Scientist: The target is a HEPN domain-containing protein from the Microgenomates group: MTQGELIDYWLKAAEDSWETALGLVKLKKYHHALFFCHLALEKILKGLVFKKTDSHALPIHDLVKLAEQAGIFLTEGQRKDLEEITTWNIQARYDTVKRAFYKKSTEKFTDLWTKKVGELFLWFKNQY

The starting minibinder is: WSREEEEEIEEEIEILKEYLEDLQEMLRNEGPELSESDKEELKRVIRLIRNLIRRLREFIRAIRARQ

This is the structural model for those sequences.
């Protein structure tokens, strides 16, 4: 893959992840939607790391660390939001915490957080 | 790319396959009860997840081929 093709890969994967999250909200599949919210931000940030550094991002799920690798300044509020969103990937991966994640993923929680994720997603995308 | 990096991508694929299976089961078991709009949305989401898995596999192959 060329540099341009790899940037396109990350952008396309991020957009597909975000479209998936929105579709899952419509289907009332809330914890699935939140997992894809994290995935969308992870992929958009990994593409930014690659674009800005010409090096692949580390294969990590920590959105704050990815933003730091991309040289993005985060407000305290943005940092705390990304820390929360990062937990959704971890909670989906481990059986011991999956049930709690499923219970907190109510309609109200998911609606609030998909709005926040959408704003962050657009903000990161505009930095390409 | 290290073995640890490849293992993280393979784990992501496994999680995506699990979610794909959950949604395919929903389509089989609940599909007849879904509105046409919801059924089409579910099919679209299933296609999106399949595409994500395909892209991840292609990405791994492309990275391995360069090394």
């Amino acid at each position: 893959m060329t540099q341009g093709e790899l940037i396109d890969y990350w952008l396309k994967a991020a957009e597909d992840s975000w479209e998936t999250a929105l579709g899952l909200v419509k289907l009332k599949k809330y914890h699935h939607a939140l997992f894809f919210c994290h995935l969308a931000l992870e992929k958009i940030l990994k593409g930014l790391v690659f674009k800005k550094t010409d090096s692949h991002a580390l294969p990590i799920h920590d959105l704050v660390k990815l933003a730091e690798q991309a040289g993005i300044f985060l407000t305290e509020g943005q940092r705390k939001d990304l820390e929360e969103i990062t937990t959704w990937n971890i909670q989906a991966r481990y059986d011991t915490v999956k049930r709690a994640f499923y219970k907190k993923s109510t309609e109200k929680f998911t609606d609030l957080w998909t709005k926040k994720v959408g704003e962050l997603f657009l903000w990161f995308k505009n930095q390409y | 790319w290290s073995r640890e990096e490849e293992e993280e991508i393979e784990e992501e694929i496994e999680i995506l396959k699990e979610y794909l299976e959950d949604l395919q089961e929903m389509l089989r078991n609940e599909g007849p009860e879904l509105s046409e709009s919801d059924k089409e949305e579910l099919k679209r989401v299933i296609r999106l997840i399949r595409n994500l898995i395909r892209r991840l596999r292609e990405f791994i192959r492309a990275i391995r081929a360069r090394q």

Colleague: All structures and outcomes here are computed predictions, untested by experiment.

Scientist: Is E5W/L16M in the binder likely to harm binding?

Colleague: No, it is predicted to be neutral, so the parent sequence stays. Glu5 rests against target Pro59, while Trp5 also reaches Trp10, Lys46 and Leu58 and hydrogen-bonds to the Ala57 backbone. Met16 meets target Phe36 as leucine does. Losses elsewhere, including binder Tyr19 against Phe36, may offset the gains.

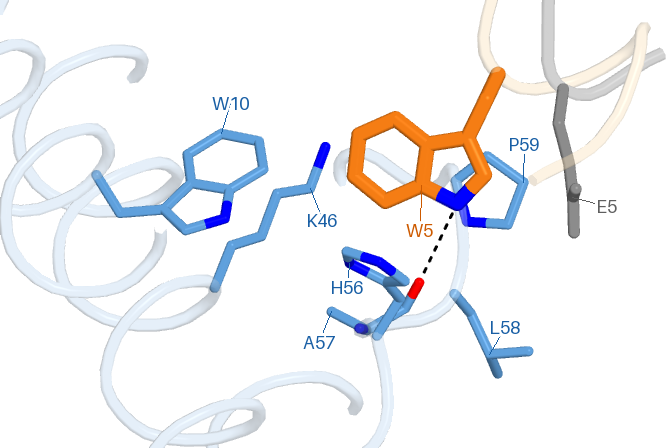
E5W near target Trp10, Lys46, Leu58 and Pro59, with the old side chain gray, the new one orange and target residues blue. Throughout, dashed lines are the polar contacts of just the one model drawn; the text goes by what most predictions agree on, which may be fewer bonds.

Scientist: Does D22S/R55E make a better or a worse binder?

Colleague: Neither; predicted binding stays comparable. Binder residue 22 only grazes target His32 either way. Arg55 lies along target Tyr9, Lys12 and Ala13 and forms a salt bridge with Asp16. Glu55 keeps Tyr9 but puts a negative charge beside Asp16. The contacts don't explain why that is tolerated.

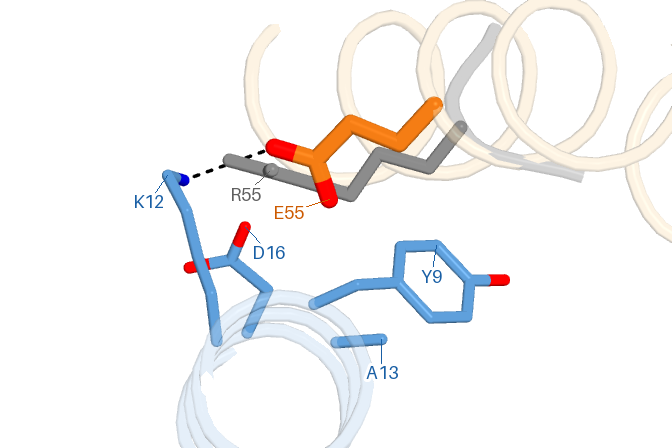
R55E beside target Tyr9, Lys12, Ala13 and Asp16.

Scientist: Is L48W/R55Y harmful or helpful to the complex?

Colleague: Very harmful, by prediction. Leu48 touches target Asp16, Glu19 and Thr20, and Trp48 loses Thr20. Tyr55 keeps target Tyr9 and Ala13, adding a backbone hydrogen bond to Tyr9, but loses Lys12 and the Asp16 salt bridge. Binder Arg44's bridge to target Glu19 also disappears. The bulky rings may fit poorly, though neither can be blamed alone.

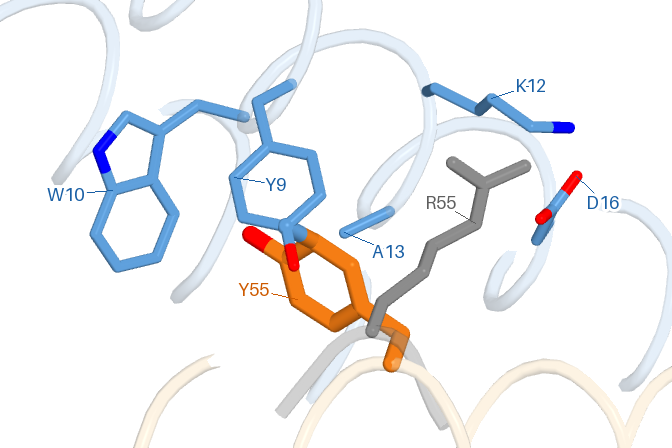
R55Y with target Tyr9, Lys12, Ala13 and Asp16.

Scientist: Is the E18Q/R66P variant worth pursuing?

Colleague: Not for binding, which is modelled as unchanged. Neutral Gln18 gives up the salt bridge to target Lys98, and Pro66 loses arginine's faint contact with target Met1. Both interactions seem dispensable.

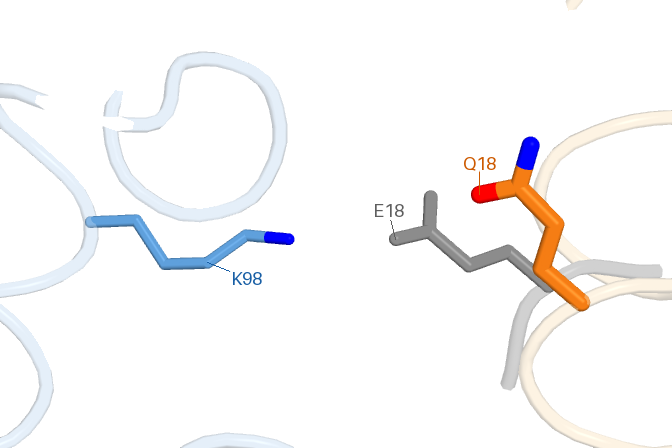
E18Q near target Lys98.

Scientist: Is D38E/E41P likely to hurt binding?

Colleague: Yes, it is predicted to hurt. Glu41 sits against target Gly23, Lys26 and Leu27, whereas Pro41 only brushes Leu27. Glu38 loses aspartate's light touch on that leucine. Proline also lacks the backbone hydrogen that a helix uses, so it may disturb the binder's second helix.

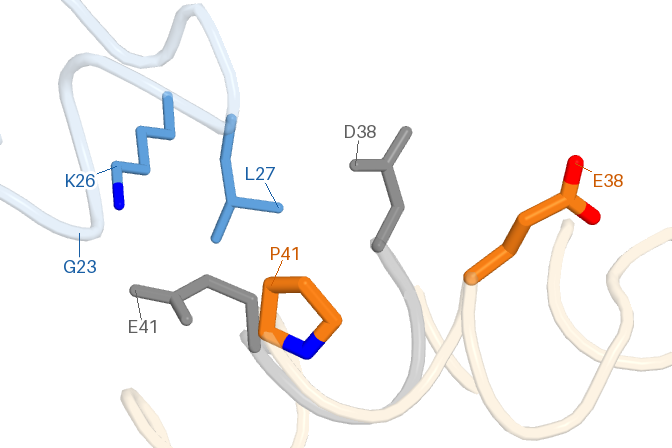
D38E/E41P facing target Gly23, Lys26 and Leu27.

Scientist: Is the binder better or worse with L42F/A62I?

Colleague: Neither; its computed binding is similar. Phe42 meets target Leu27 and Ile62 meets target Met1, as the smaller originals do, so the extra bulk finds no new partners. A salt bridge appears between binder Glu30 and target Lys29, without evident benefit.

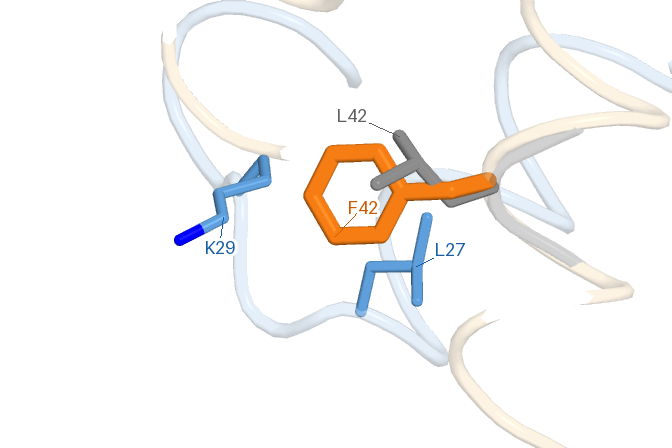
L42F near target Leu27 and Lys29.

Scientist: Does I49K/F59W help or harm the complex?

Colleague: It is predicted to harm it severely. In the parent sequence, Ile49 nestles against target Thr20 and Phe36, and Phe59 against target Leu6 and Tyr9. The variant cannot be placed reliably, so its contacts are unknown. Burying lysine's charge beside Phe36 is a plausible cause, but the larger tryptophan could contribute.

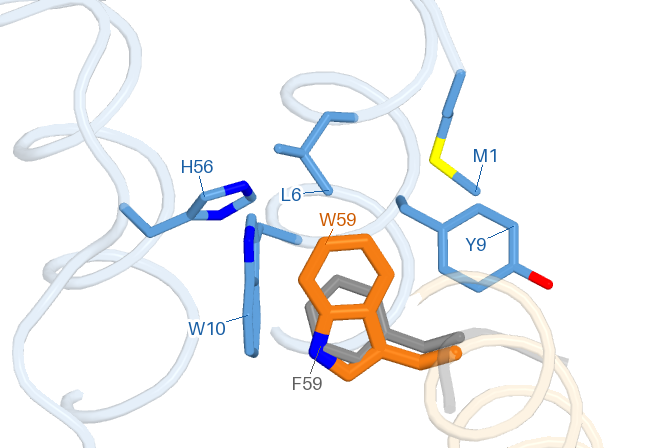
F59W with target Leu6, Tyr9 and Trp10.

Scientist: Is L23F/M26E worth pursuing for binding?

Colleague: Yes, it is predicted to bind better, and it becomes the parent sequence. On the binder's first helix, Leu23 touches only target Leu24, while Phe23 also spans Lys29 and His32. Glu26 turns methionine's simple contact with Lys29 into a salt bridge, and binder Asp38 settles against target Leu27. Broader coverage and charge pairing may both help; this step doesn't separate them.

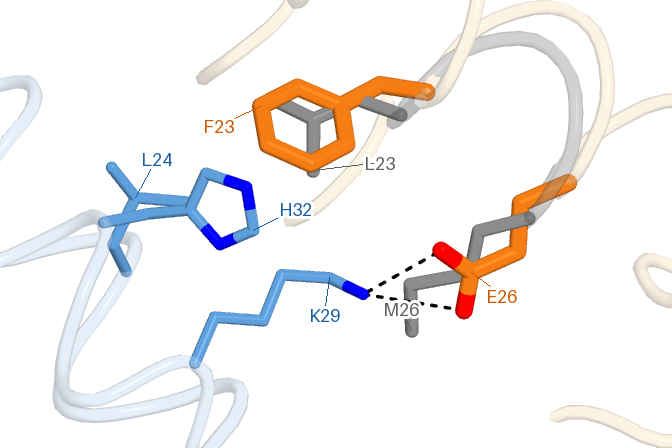
L23F/M26E beside target Leu24, Lys29 and His32.

Scientist: Is Y19I/D38E likely to be harmful?

Colleague: No, it is expected to be neutral, and the parent sequence stays. Ile19 retains tyrosine's contacts with target His32, Phe35 and Phe36, suggesting that a nonaromatic hydrophobic side chain can serve. Glu38 loosens the contact with target Leu27, and binder Leu52 trades target Asp16 and Phe36 for Lys43.

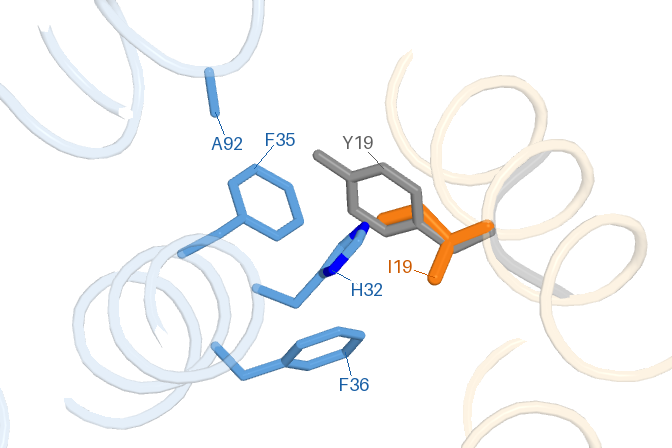
Y19I among target His32, Phe35 and Phe36.

Scientist: Would D38N/E41M give a better or a worse binder?

Colleague: A comparable one, in the prediction. Asn38 still touches target Leu27, and Met41 keeps target Gly23, Lys26 and Leu27. Neither position appears to need its negative charge.

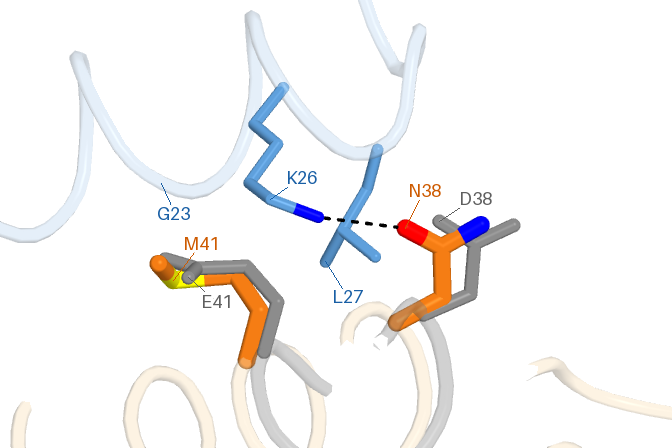
D38N/E41M facing target Gly23, Lys26 and Leu27.

Scientist: Is E41Y/L52S helpful or harmful to the complex?

Colleague: Neither; it is modelled as roughly neutral. Tyr41 keeps target Lys26 and Leu27 but loses Gly23. Leu52 contacts target Ala13, Asp16, Ser17 and Phe36, while little Ser52 merely skims Asp16. The contacts leave it unclear why that costs so little.

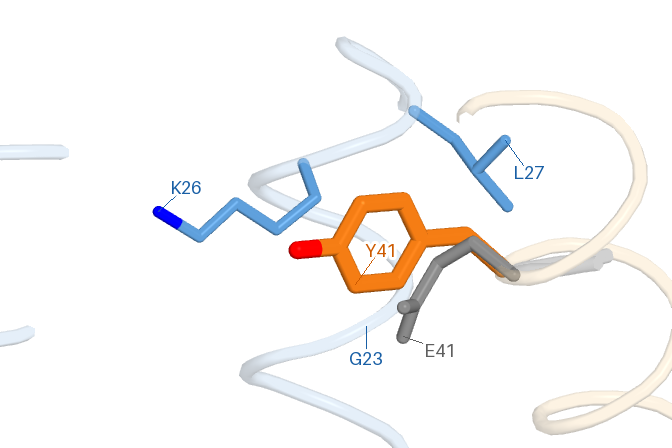
E41Y near target Gly23, Lys26 and Leu27.

Scientist: Does E8V/I63L deserve pursuing?

Colleague: Not for binding, where the prediction is about the same. Val8 cannot make glutamate's hydrogen bond to target His61 and leans on target Pro59 instead, perhaps a fair exchange. Leu63 loses only a marginal contact with target His56.

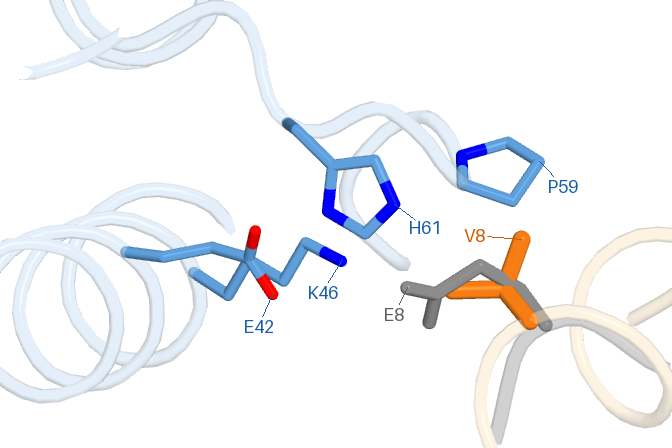
E8V with target Glu42, Lys46, Pro59 and His61.

Scientist: Is W1M/A62Y likely to damage binding?

Colleague: No, it is predicted to be beneficial, and it joins the parent sequence. Binder Trp1 lies against target His56, whereas its methionine replacement meets target Leu58 and Pro59. Ala62 touches only target Met1; Tyr62 adds Leu6 and His56, with a hydrogen bond to the histidine. Binder Arg66 now also touches and hydrogen-bonds to His56. Removing tryptophan may make room for tyrosine, so the credit belongs to the pair.

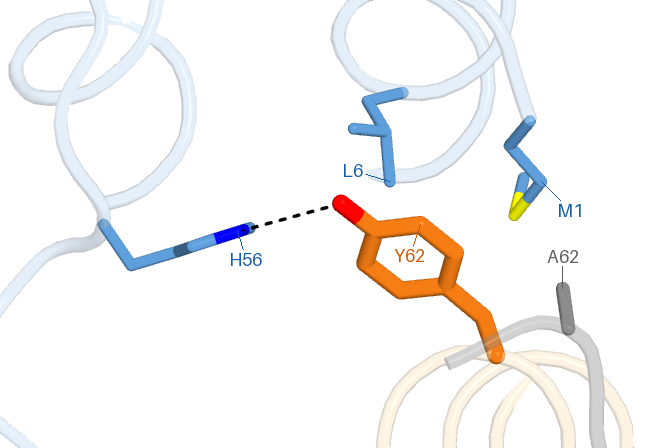
A62Y beside target Met1, Leu6 and His56.

Scientist: Does L16V/R44L turn this into a better or a worse binder?

Colleague: Neither; expected binding is comparable, so the parent sequence stays. Val16 still reaches target Phe36. Leu44 forfeits the salt bridge to target Glu19, and binder Leu48 and Leu52 lose some contact. Binder Glu8 switches its salt bridge from target Arg93 to Lys46. The Glu19 pairing therefore looks optional.

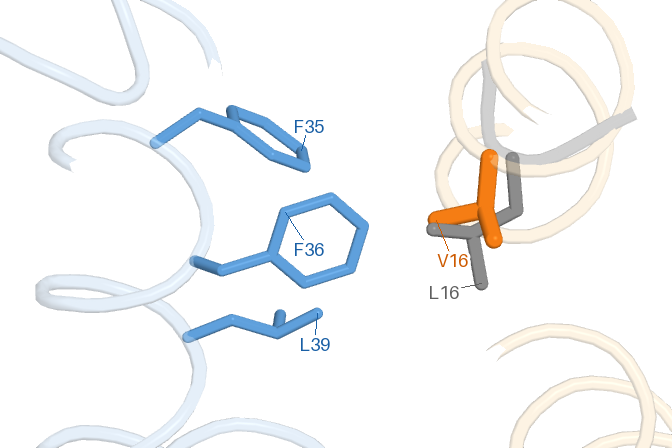
L16V near target Phe35, Phe36 and Leu39.

Scientist: Is E12F/L16A harmful or helpful?

Colleague: Harmful, as modelled. Glu12 touches target Leu39 and pairs with Lys43, though it sits near like-charged Glu42. Phe12 contacts target Phe35, Leu39, Glu42 and His61 but cannot form the salt bridge. Ala16 no longer reaches target Phe36, and neighboring contacts rearrange. Either substitution could be responsible.

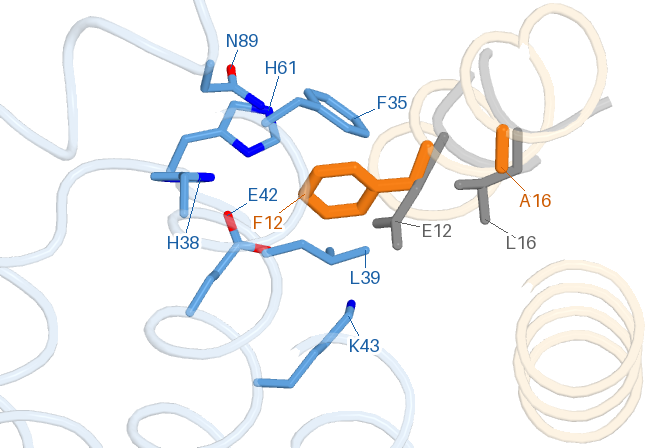
E12F/L16A among target Phe35, Leu39, Glu42, Lys43 and His61.

Scientist: Is the E4H/R66V variant worth pursuing?

Colleague: Not for binding; it is predicted to be essentially unchanged. His4 firms up a glancing contact with target Pro59, while Val66 loses arginine's contact and hydrogen bond with target His56. These effects may cancel, or both may be small.

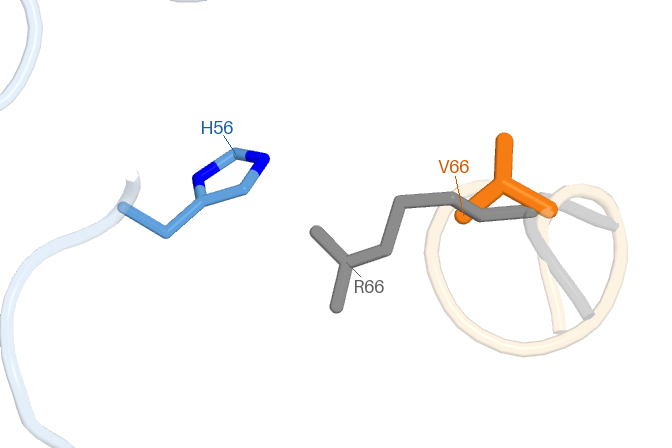
R66V near target His56.

Scientist: Which design comes out best overall?

Colleague: The one carrying W1M/L23F/M26E/A62Y, which is predicted to bind better than the start and has a confidently modelled interface: MSREEEEEIEEEIEILKEYLEDFQEELRNEGPELSESDKEELKRVIRLIRNLIRRLREFIRYIRARQ

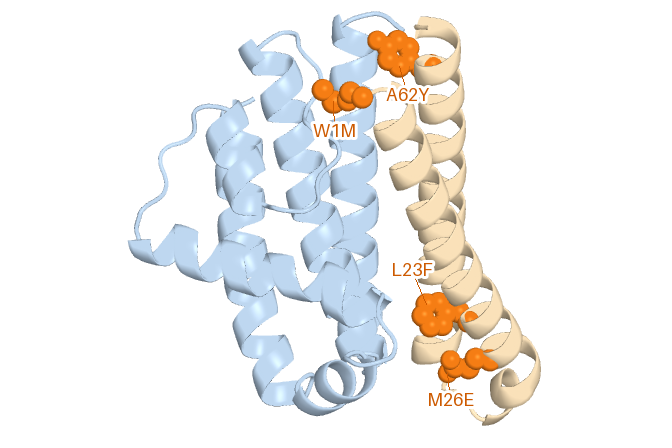
The whole final complex, with the target pale blue, the binder pale orange and the W1M/L23F/M26E/A62Y side chains as orange spheres.

Scientist: What does this target want from a binder?

Colleague: The predictions favor two helices with a largely hydrophobic face. Binder Ile15, Leu16, Tyr19 and Ile49 cover the patch around target Phe35 and Phe36, while binder Phe59 covers target Leu6, Tyr9 and Trp10. Position 16 accepts methionine or valine, and 19 accepts isoleucine.

The predicted gains come in pairs. One is an aromatic ring at binder position 23 with an acid at 26, around target Lys29 and His32. The other is methionine at 1 with tyrosine at 62, around the target's His56 loop. The salt bridges from binder positions 18, 44 and 55 each appear expendable, and 41 accepts methionine or tyrosine.

The predictions disfavor I49K/F59W and L48W/R55Y most strongly, followed by D38E/E41P and E12F/L16A. Because these are paired substitutions, the lessons are inferences: avoid charge in the hydrophobic center, large rings at both 48 and 55, proline within the contacting stretch of helix, and losing the bridge to target Lys43 together with position 16's hold on target Phe36.